The target is an Rrf2 family transcriptional regulator from Streptomyces. Its site is the face of a helix and the surface around it, approached here by a helical minibinder of 64 residues.

Target sequence: MREGVEWAVHCCINLSWVSPDRAVPAARLAEFHGLPAAYLNKQLNALGRAGLVSSRSGPRGGFRLGREPEEITLMDVAVAIDGSARAFLCTGIRHQGPAGGIADLAGHRTPCTVAQAFSHAELAWRHNLASRTIAELADTVRRANPAAPDQVRRWFDRT

Starting binder: SRKRRQRAFFELAYEEFKEDYGGGSKYTLSKEERDENLRIYLNILKPILSPEVYEDFLEFLEEQ

In silico complex, binder last:
């Protein structure tokens, strides 16, 4: 999970503060974060395909959140940007070559202990992300810096 | 809702179960084999999830 997810989460938080009143052009979001506009637009389009943001064309166009911030999880954002591919894939190495003959004799059709350990770790990690919403993160930022939502709104109000 | 917010997680968990524990494209499991692998998978999940989310996952599985 890489930079695109981090930037997408920050964009969703900012949109949660701005979005009800206005759509935000990708170029303005990129300017605010000091990011390449093409890269951020790629991330915003990925979020759009997942229904997490929506876009409008025209002079008042741009991006808005496509769901309430309380209904967008960190896992939703991570999947939209990075996809659902797992970090560990069971290849069935116990069933290849001479080891495969041993496993077949034991009758094992269950993933091995190693695969189960990685399943546990990844499920725990993904569940943690699924338990956190954009609204909750936005509230955490606001509590640490109460001026941030108004400062963000004022920045985006400037032409 | 809690169940709606967890849906992406449940779908990914179910896909992992089907691919890695349910035989995927490699095996056709007997009902007994699939039930045993499901028990193993649920035992992995149970300590991770709150009791409420665990029950939501069981309900999700019944809908599949």
């Amino acid at each position: 999970m890489r930079e695109g997810v981090e930037w997408a989460v920050h964009c969703c938080i900012n949109l949660s503060w701005v979005s009800p009143d206005r759509a935000v052009p990708a170029a303005r979001l990129a300017e605010f974060h000091g990011l390449p506009a093409a890269y951020l637009n790629k991330q915003l389009n990925a979020l759009g395909r997942a229904g997490l943001v929506s876009s409008r064309s025209g002079p008042r166009g741009g991006f808005r959140l496509g769901r309430e911030p309380e209904e967008i999880t960190l896992m939703d954002v991570a999947v939209a940007i990075d996809g659902s591919a797992r970090a560990f894939l069971c290849t069935g190495i116990r069933h290849q070559g001479p080891a495969g003959g041993i496993a077949d004799l034991a009758g094992h059709r269950t993933p091995c202990t190693v695969a189960q350990a990685f399943s546990h770790a990844e499920l725990a990690w993904r569940h943690n992300l699924a338990s956190r919403t954009i609204a909750e993160l936005a509230d955490t930022v606001r509590r640490a810096n109460p001026a941030a939502p108004d400062q963000v709104r004022r920045w985006f109000d400037r032409t | 809702s809690r169940k709606r917010r967890q849906r992406a997680f449940f779908e990914l968990a179910y896909e992992e179960f089907k691919e890695d524990y349910g035989g995927g494209s490699k095996y056709t499991l007997s009902k007994e084999e699939r039930d045993e692998n499901l028990r193993i998978y649920l035992n992995i999940l149970k300590p991770i999830l709150s009791p409420e989310v665990y029950e939501d996952f069981l309900e999700f599985l019944e809908e599949q």

The target helix presents Gln116, Ser119, His120, Leu123, Arg126 and His127, while nearby loops carry Glu71, Arg86 and Arg109. Below, residues numbered up to 64 are the binder's, and higher numbers are the target's. All structures and outcomes come from computer prediction, not from an assay. Each candidate is made from, and compared with, the best design so far, called the template.

## Candidate 1

With L49H, is binding tightened or loosened? Greatly loosened, the prediction says. The binder's Leu49 lies in a loop against target His127, and with histidine there the binder cannot be placed reliably. A polar ring may be a poor substitute for leucine's nonpolar surface.

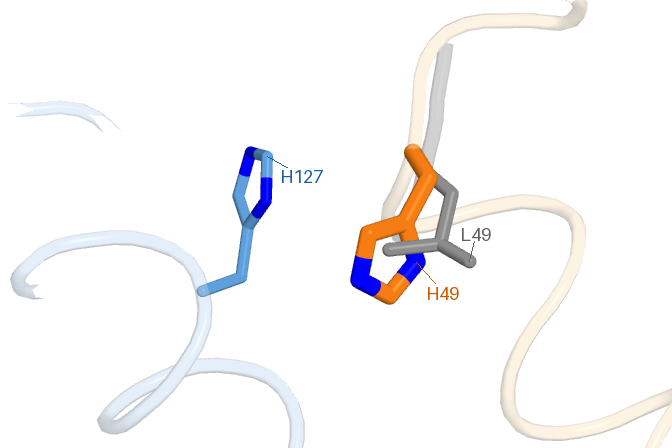
L49H beside target His127, with the old side chain gray, the new one orange and the target blue. Throughout, dashed lines are the polar contacts of just the one model drawn; only those that persist from model to model count as bonds in the text.

## Candidate 2

What does R5K/D20P/Y21S do to affinity? It sharply lowers the predicted affinity. In the template's first helix, Arg5 and Asp20 form salt bridges with target Glu71 and Arg86, and Tyr21 hydrogen-bonds to Ser119. The candidate yields no trustworthy complex. Proline could distort the helix and serine removes a ring, but no substitution can be singled out.

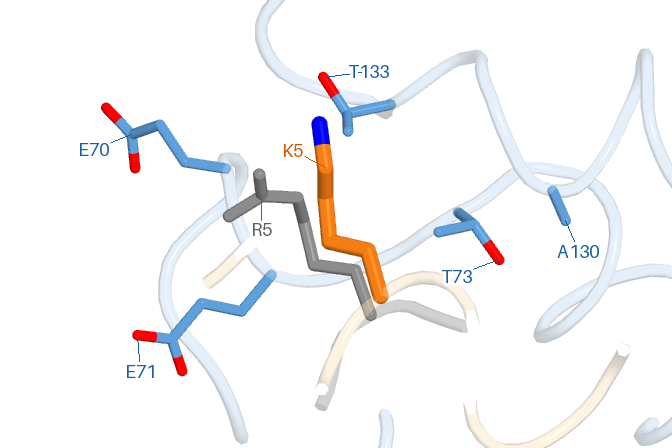
R5K with target Glu71, Thr73 and Thr133.

## Candidate 3

Is R34Y at least as good as the template? Yes, it is predicted to match it, and the template stays. Neither arginine nor tyrosine at this second-helix position keeps in touch with the target, which probably explains the tolerance.

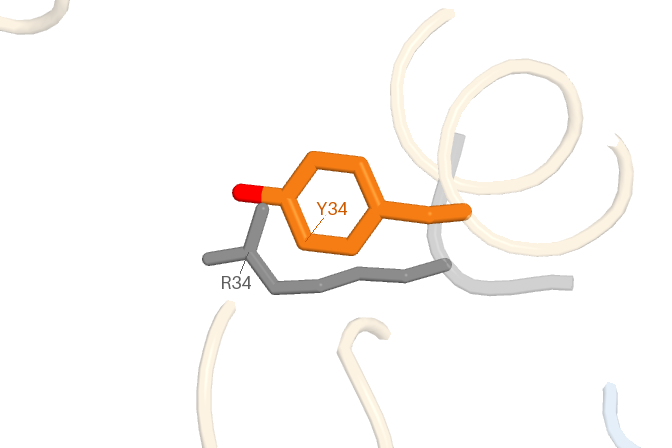
R34Y, with no target residue near enough to draw.

## Candidate 4

Does Q6A/A13L/L29Y tighten or loosen binding? It loosens modelled binding severely. In the first helix, Gln6 and Ala13 only graze the target, while the loop residue Leu29 rests on target Arg109. No dependable arrangement emerges afterward, so the contacts cannot show which substitution is responsible.

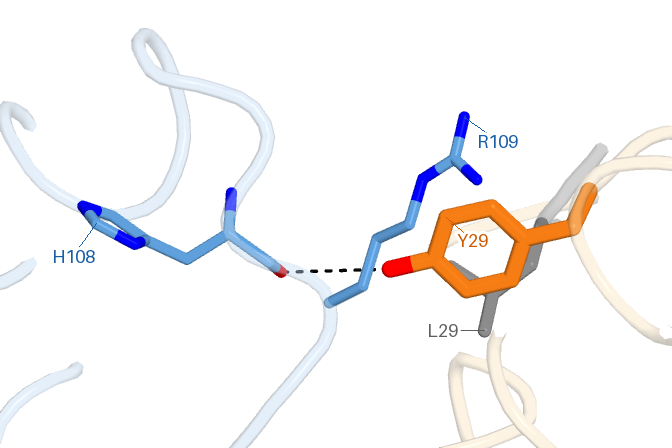
L29Y with target His108 and Arg109.

## Candidate 5

What happens to affinity with E16D/V53E? It is predicted to rise, and this becomes the template. The shorter Asp16 trades a hydrogen bond to target Ser119 for a salt bridge with Arg86. In the third helix, Glu53 hydrogen-bonds to target His127, which valine hardly reached. Either polar pairing could account for the gain.

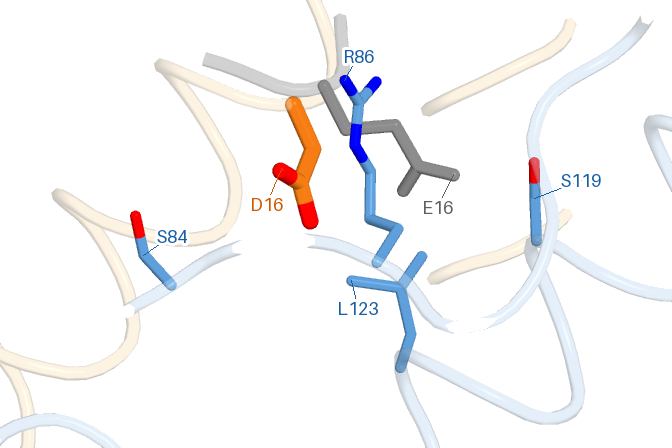
E16D with target Arg86 and Ser119.

## Candidate 6

Does F9R/L29Q measure up to the template? No, it is predicted to fall far short. The binder's Phe9 lies against target Met75, Arg126, His127 and Ala130, and Leu29 against Arg109. The candidate has no convincing placement. A positive charge near Arg126 may be unwelcome, though the polar Gln29 could also contribute.

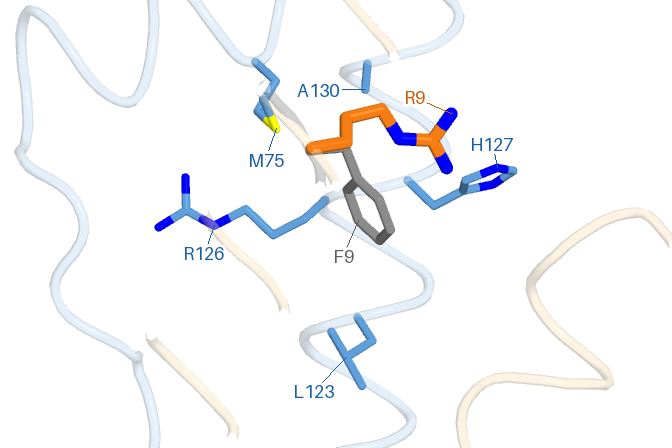
F9R laid onto the template's pose, with target Met75, Arg126 and His127.

## Candidate 7

With I48V, is binding tighter or looser? Seemingly neither, as computed, so Ile48 stays. The smaller valine, in the second helix, loses target His120 but still covers Leu123, Ala124 and His127, which appears to be enough.

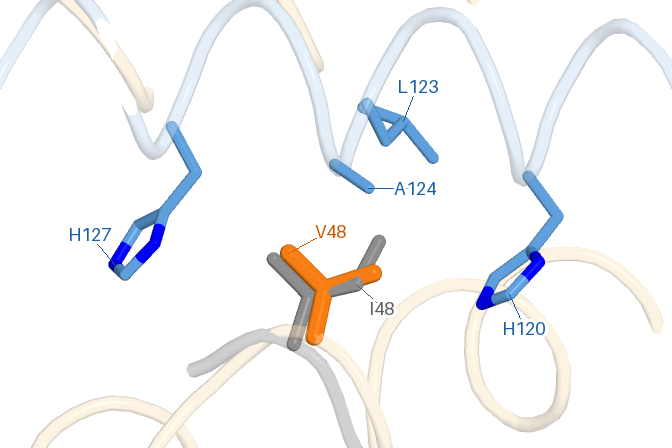
I48V with target His120, Leu123, Ala124 and His127.

## Candidate 8

What does L12W do to affinity? It raises the predicted affinity and is carried forward. In the first helix, Leu12 touches target Met75. Tryptophan keeps that contact, spreads across Ser84, Arg86, Glu122, Leu123 and Arg126, and hydrogen-bonds to the Ser84 backbone. Its broad ring seems to fill space that leucine leaves open.

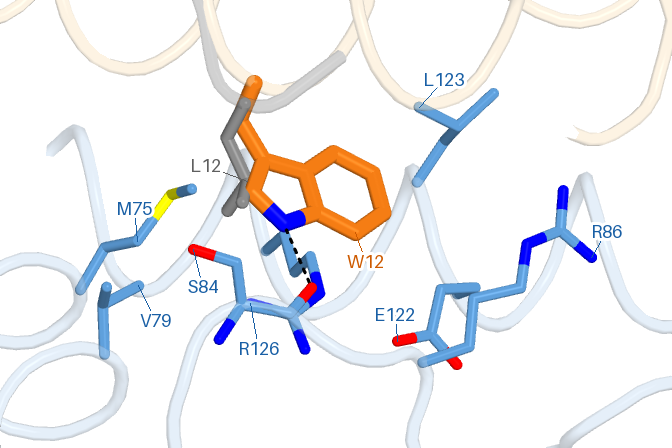
L12W with target Met75, Ser84, Arg86, Glu122, Leu123 and Arg126.

## Candidate 9

Does R4E/R5K/Y41I clear the bar set by the template? No, it misses widely in the prediction. Position 4 exchanges one like-charged target neighbour, Arg67, for another, Glu71. Lys5 gains a salt bridge with Glu136 but loses arginine's hydrogen bond to the Glu70 backbone, and Ser1 releases Glu71. Ile41 still meets Leu123. The disturbed amino end is a plausible cause, though not an isolated one.

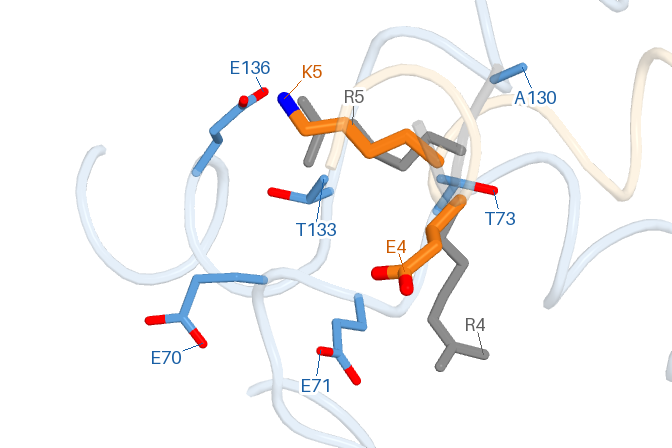
R4E/R5K with target Glu70, Glu71, Thr133 and Glu136.

## Candidate 10

Is binding tightened or loosened by W12F/R34Y/P47D? Neither, by the look of the model, and the template stands. Phe12 covers the same target residues as tryptophan without the Ser84 hydrogen bond, Tyr34 stays clear, and Asp47 adds a hydrogen bond to His120. Ring packing may be what counts at position 12, unless Asp47 is masking a loss.

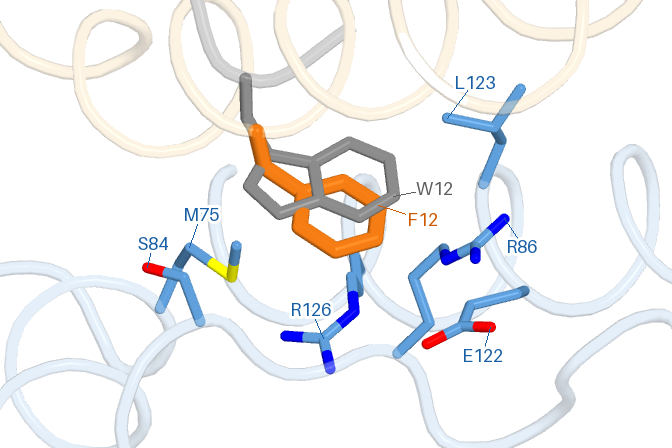
W12F with target Met75, Ser84, Leu123 and Arg126.

## Candidate 11

How does I44T affect affinity? It lowers it, as computed. From the second helix, Ile44 spans target Gln116, Ser119 and His120, whereas threonine reaches only His120. The smaller, more polar side chain probably covers this stretch too thinly.

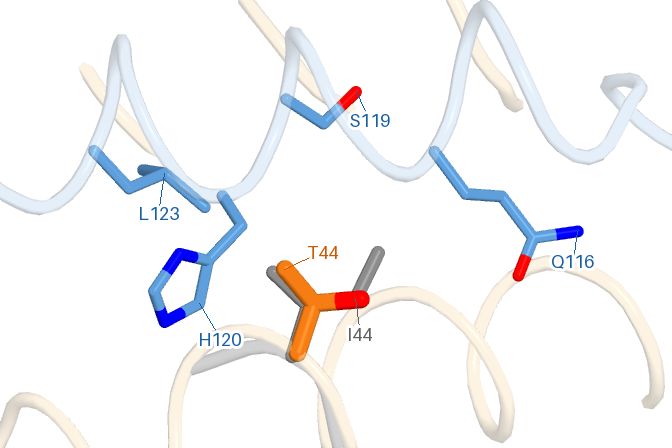
I44T with target Gln116, Ser119 and His120.

## Candidate 12

Can N37Q keep up with the template? No, it is expected to bind less well. In the second helix, Asn37 hydrogen-bonds to target Thr110 and the backbone of Arg109. Glutamine keeps Thr110 but loses the backbone bond, suggesting that its extra carbon moves the amide out of position.

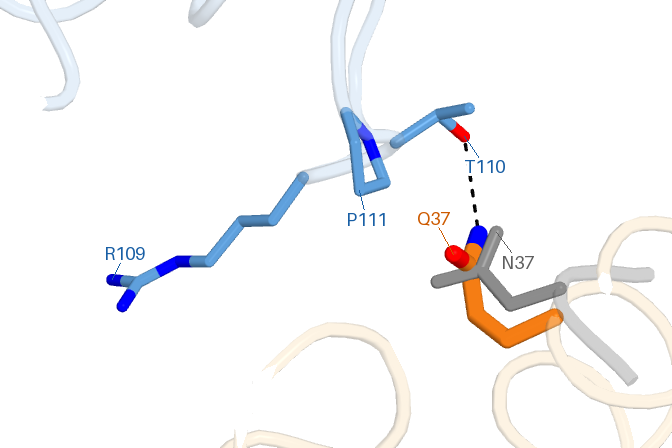
N37Q with target Arg109, Thr110 and Pro111.

## Candidate 13

With I44H, does binding tighten or loosen? It is predicted to loosen. His44 hydrogen-bonds to target Gln116 and, through its backbone, to His120, but gives up isoleucine's packing against Ser119 and His120. As with threonine, polarity seems a poor exchange for nonpolar coverage.

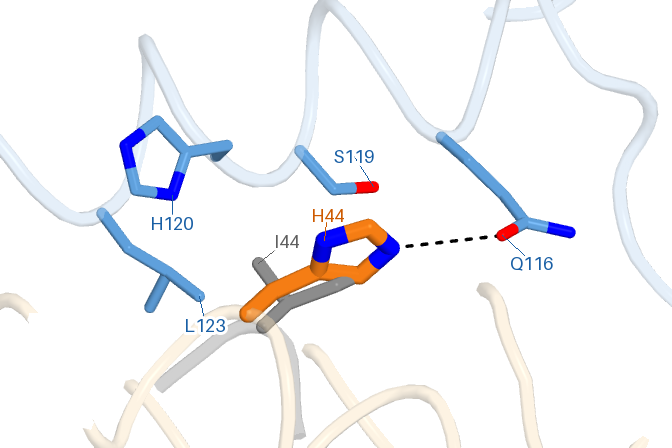
I44H with target Gln116, Ser119 and His120.

## Candidate 14

What does W12N/Y21F do to affinity? It cuts the modelled affinity steeply. Asn12 merely brushes target Arg126, vacating the patch that tryptophan fills. Phe21 keeps tyrosine's packing but lacks the hydroxyl that bonds to Ser119. Losing the large ring looks like the greater cost, although the effects are not separated.

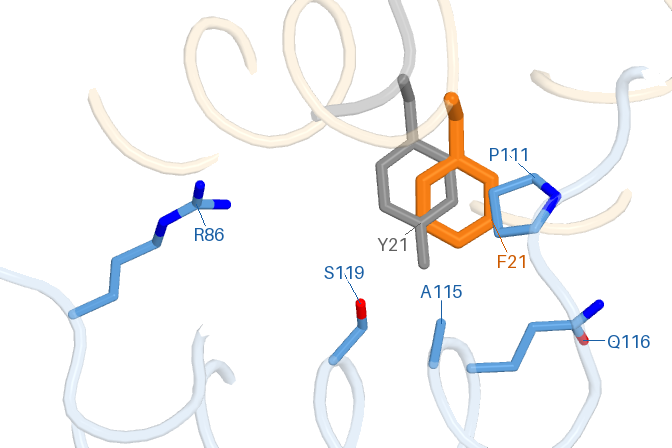
Y21F with target Pro111, Gln116 and Ser119.

## Candidate 15

Is F9V a match for the template? No, it is predicted to fall short. Phe9 reaches target Met75, Leu123, Arg126, His127 and Ala130, while valine retains only Arg126. Valine is probably too short here, and its branching near the backbone is less suited to a helix.

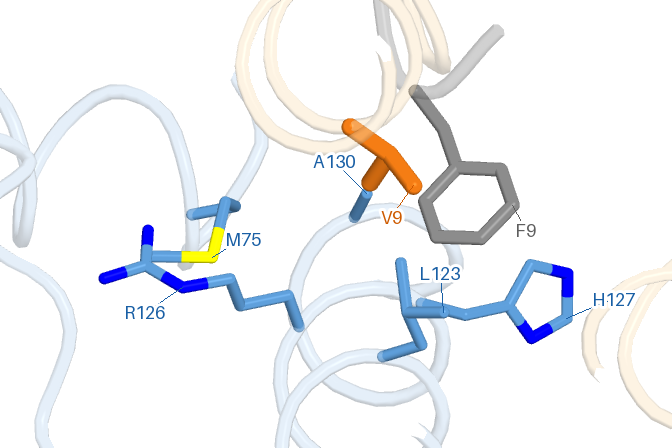
F9V with target Met75, Leu123, Arg126 and His127.

## Candidate 16

Does L49Y tighten or loosen the binder's hold? It loosens it, by the look of the prediction. Leucine and tyrosine both lie against target His127, so the contacts do not explain the drop. Together with L49H, it suggests that this loop position prefers leucine to a polar ring.

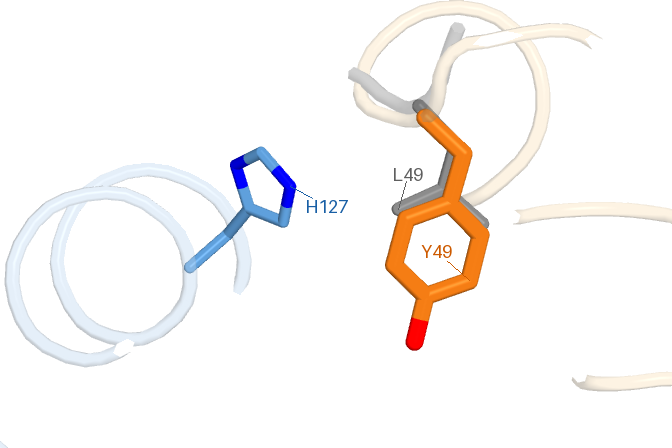
L49Y with target His127.

## Candidate 17

Where does Q6M/F9L/D16E take affinity? Higher, as predicted, making this the template. Met6 settles against target His127 and Ala130, where glutamine had no lasting contact. Leu9 covers less than phenylalanine but holds Arg126 and His127. Glu16 swaps the Arg86 salt bridge for packing there and a hydrogen bond to Ser119. Methionine may complement the smaller Leu9 one turn away, but the credit belongs to the set.

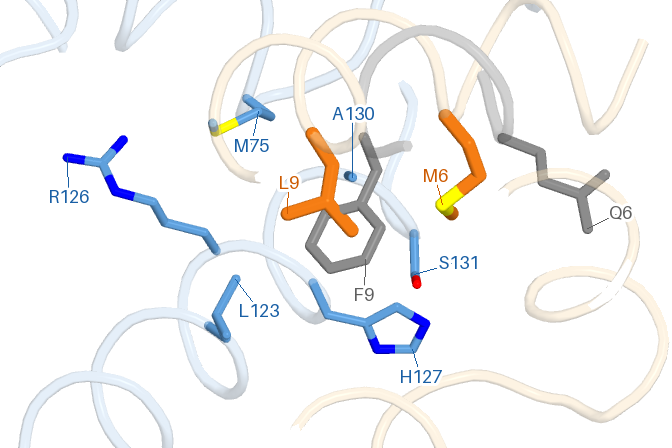
Q6M/F9L with target Arg126, His127 and Ala130.

## Candidate 18

Does R5E/L9F/L45F reach the template's standard? No, its computed binding is much weaker. Glu5 loses arginine's salt bridge with target Glu71 and sits near the negative Glu136, although Arg4 now pairs with Glu71. Phe9 broadens its contacts, and Phe45 stays on Leu123. Charge repulsion is a reasonable suspect, but the added rings may matter too.

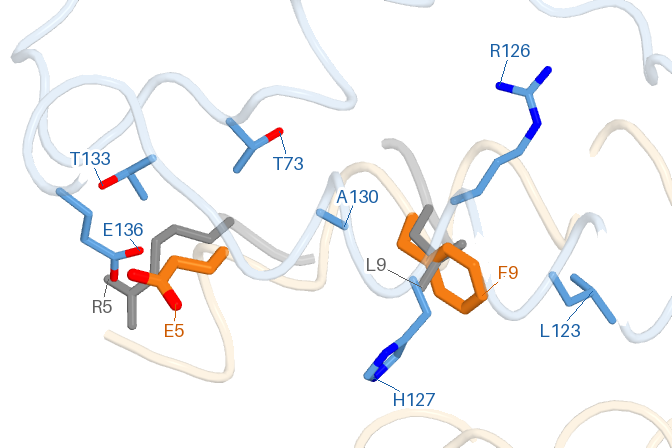
R5E/L9F with target Leu123, Arg126, His127 and Glu136.

## Candidate 19

With A13F/D20W, is binding tightened or loosened? Much loosened, in the model. Phe13 presses on target Leu123, which alanine only skimmed. Trp20 gives up aspartate's salt bridge with Arg86 and lies along Arg109, Thr110 and Pro111, while the binder's Tyr21 loses Pro111, Gln116 and its bond to Ser119. The added bulk appears to displace useful contacts.

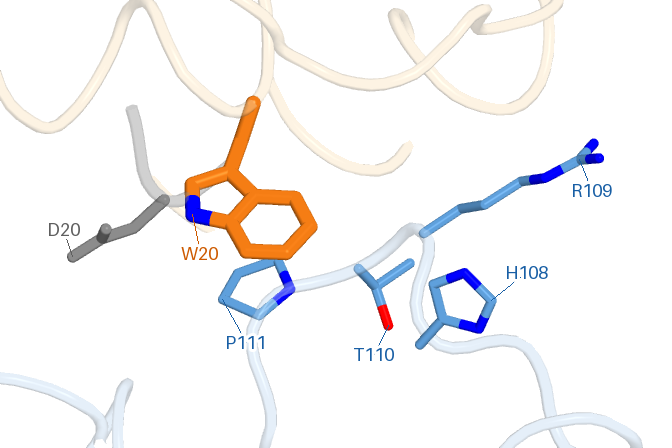
D20W with target Arg109, Thr110 and Pro111, the old binder laid onto the new pose.

## The resulting design

The best design is candidate 17, predicted to bind far better than the start. It carries Q6M/F9L/L12W/V53E, with position 16 back at its original glutamate.

Final binder: SRKRRMRALFEWAYEEFKEDYGGGSKYTLSKEERDENLRIYLNILKPILSPEEYEDFLEFLEEQ

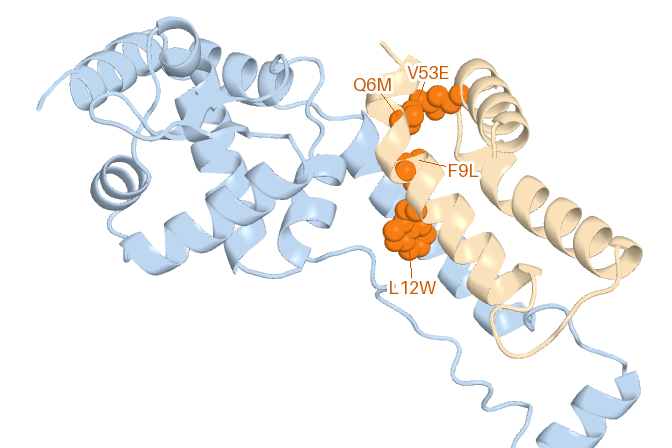
The final complex, with the target pale blue, the binder pale orange and side chains that differ from the start as orange spheres.

## What does this target want from a binder?

The predictions favor a nonpolar core along the target helix. The clearest gain from a single substitution is a large aromatic at binder position 12, between target Met75, Ser84 and Leu123. Position 9 suits phenylalanine, or leucine in the company of Met6 and Glu16. Isoleucine is preferred at 44 and leucine at 49, while 48 accepts isoleucine or valine.

Around that core, they favor polar groups of suitable reach and charge: Asn37 at the target's Arg109 backbone and, on evidence from combined substitutions, Arg5 near Glu71, acids at 16 and 20 near Arg86, Tyr21 at Ser119 and Glu53 at His127.

They disfavor threonine or histidine at 44, polar rings at 49, valine at 9 and a longer amide at 37. Combinations that put acids at 4 or 5, arginine at 9, a small polar residue at 12 or bulk at 13 also fare badly.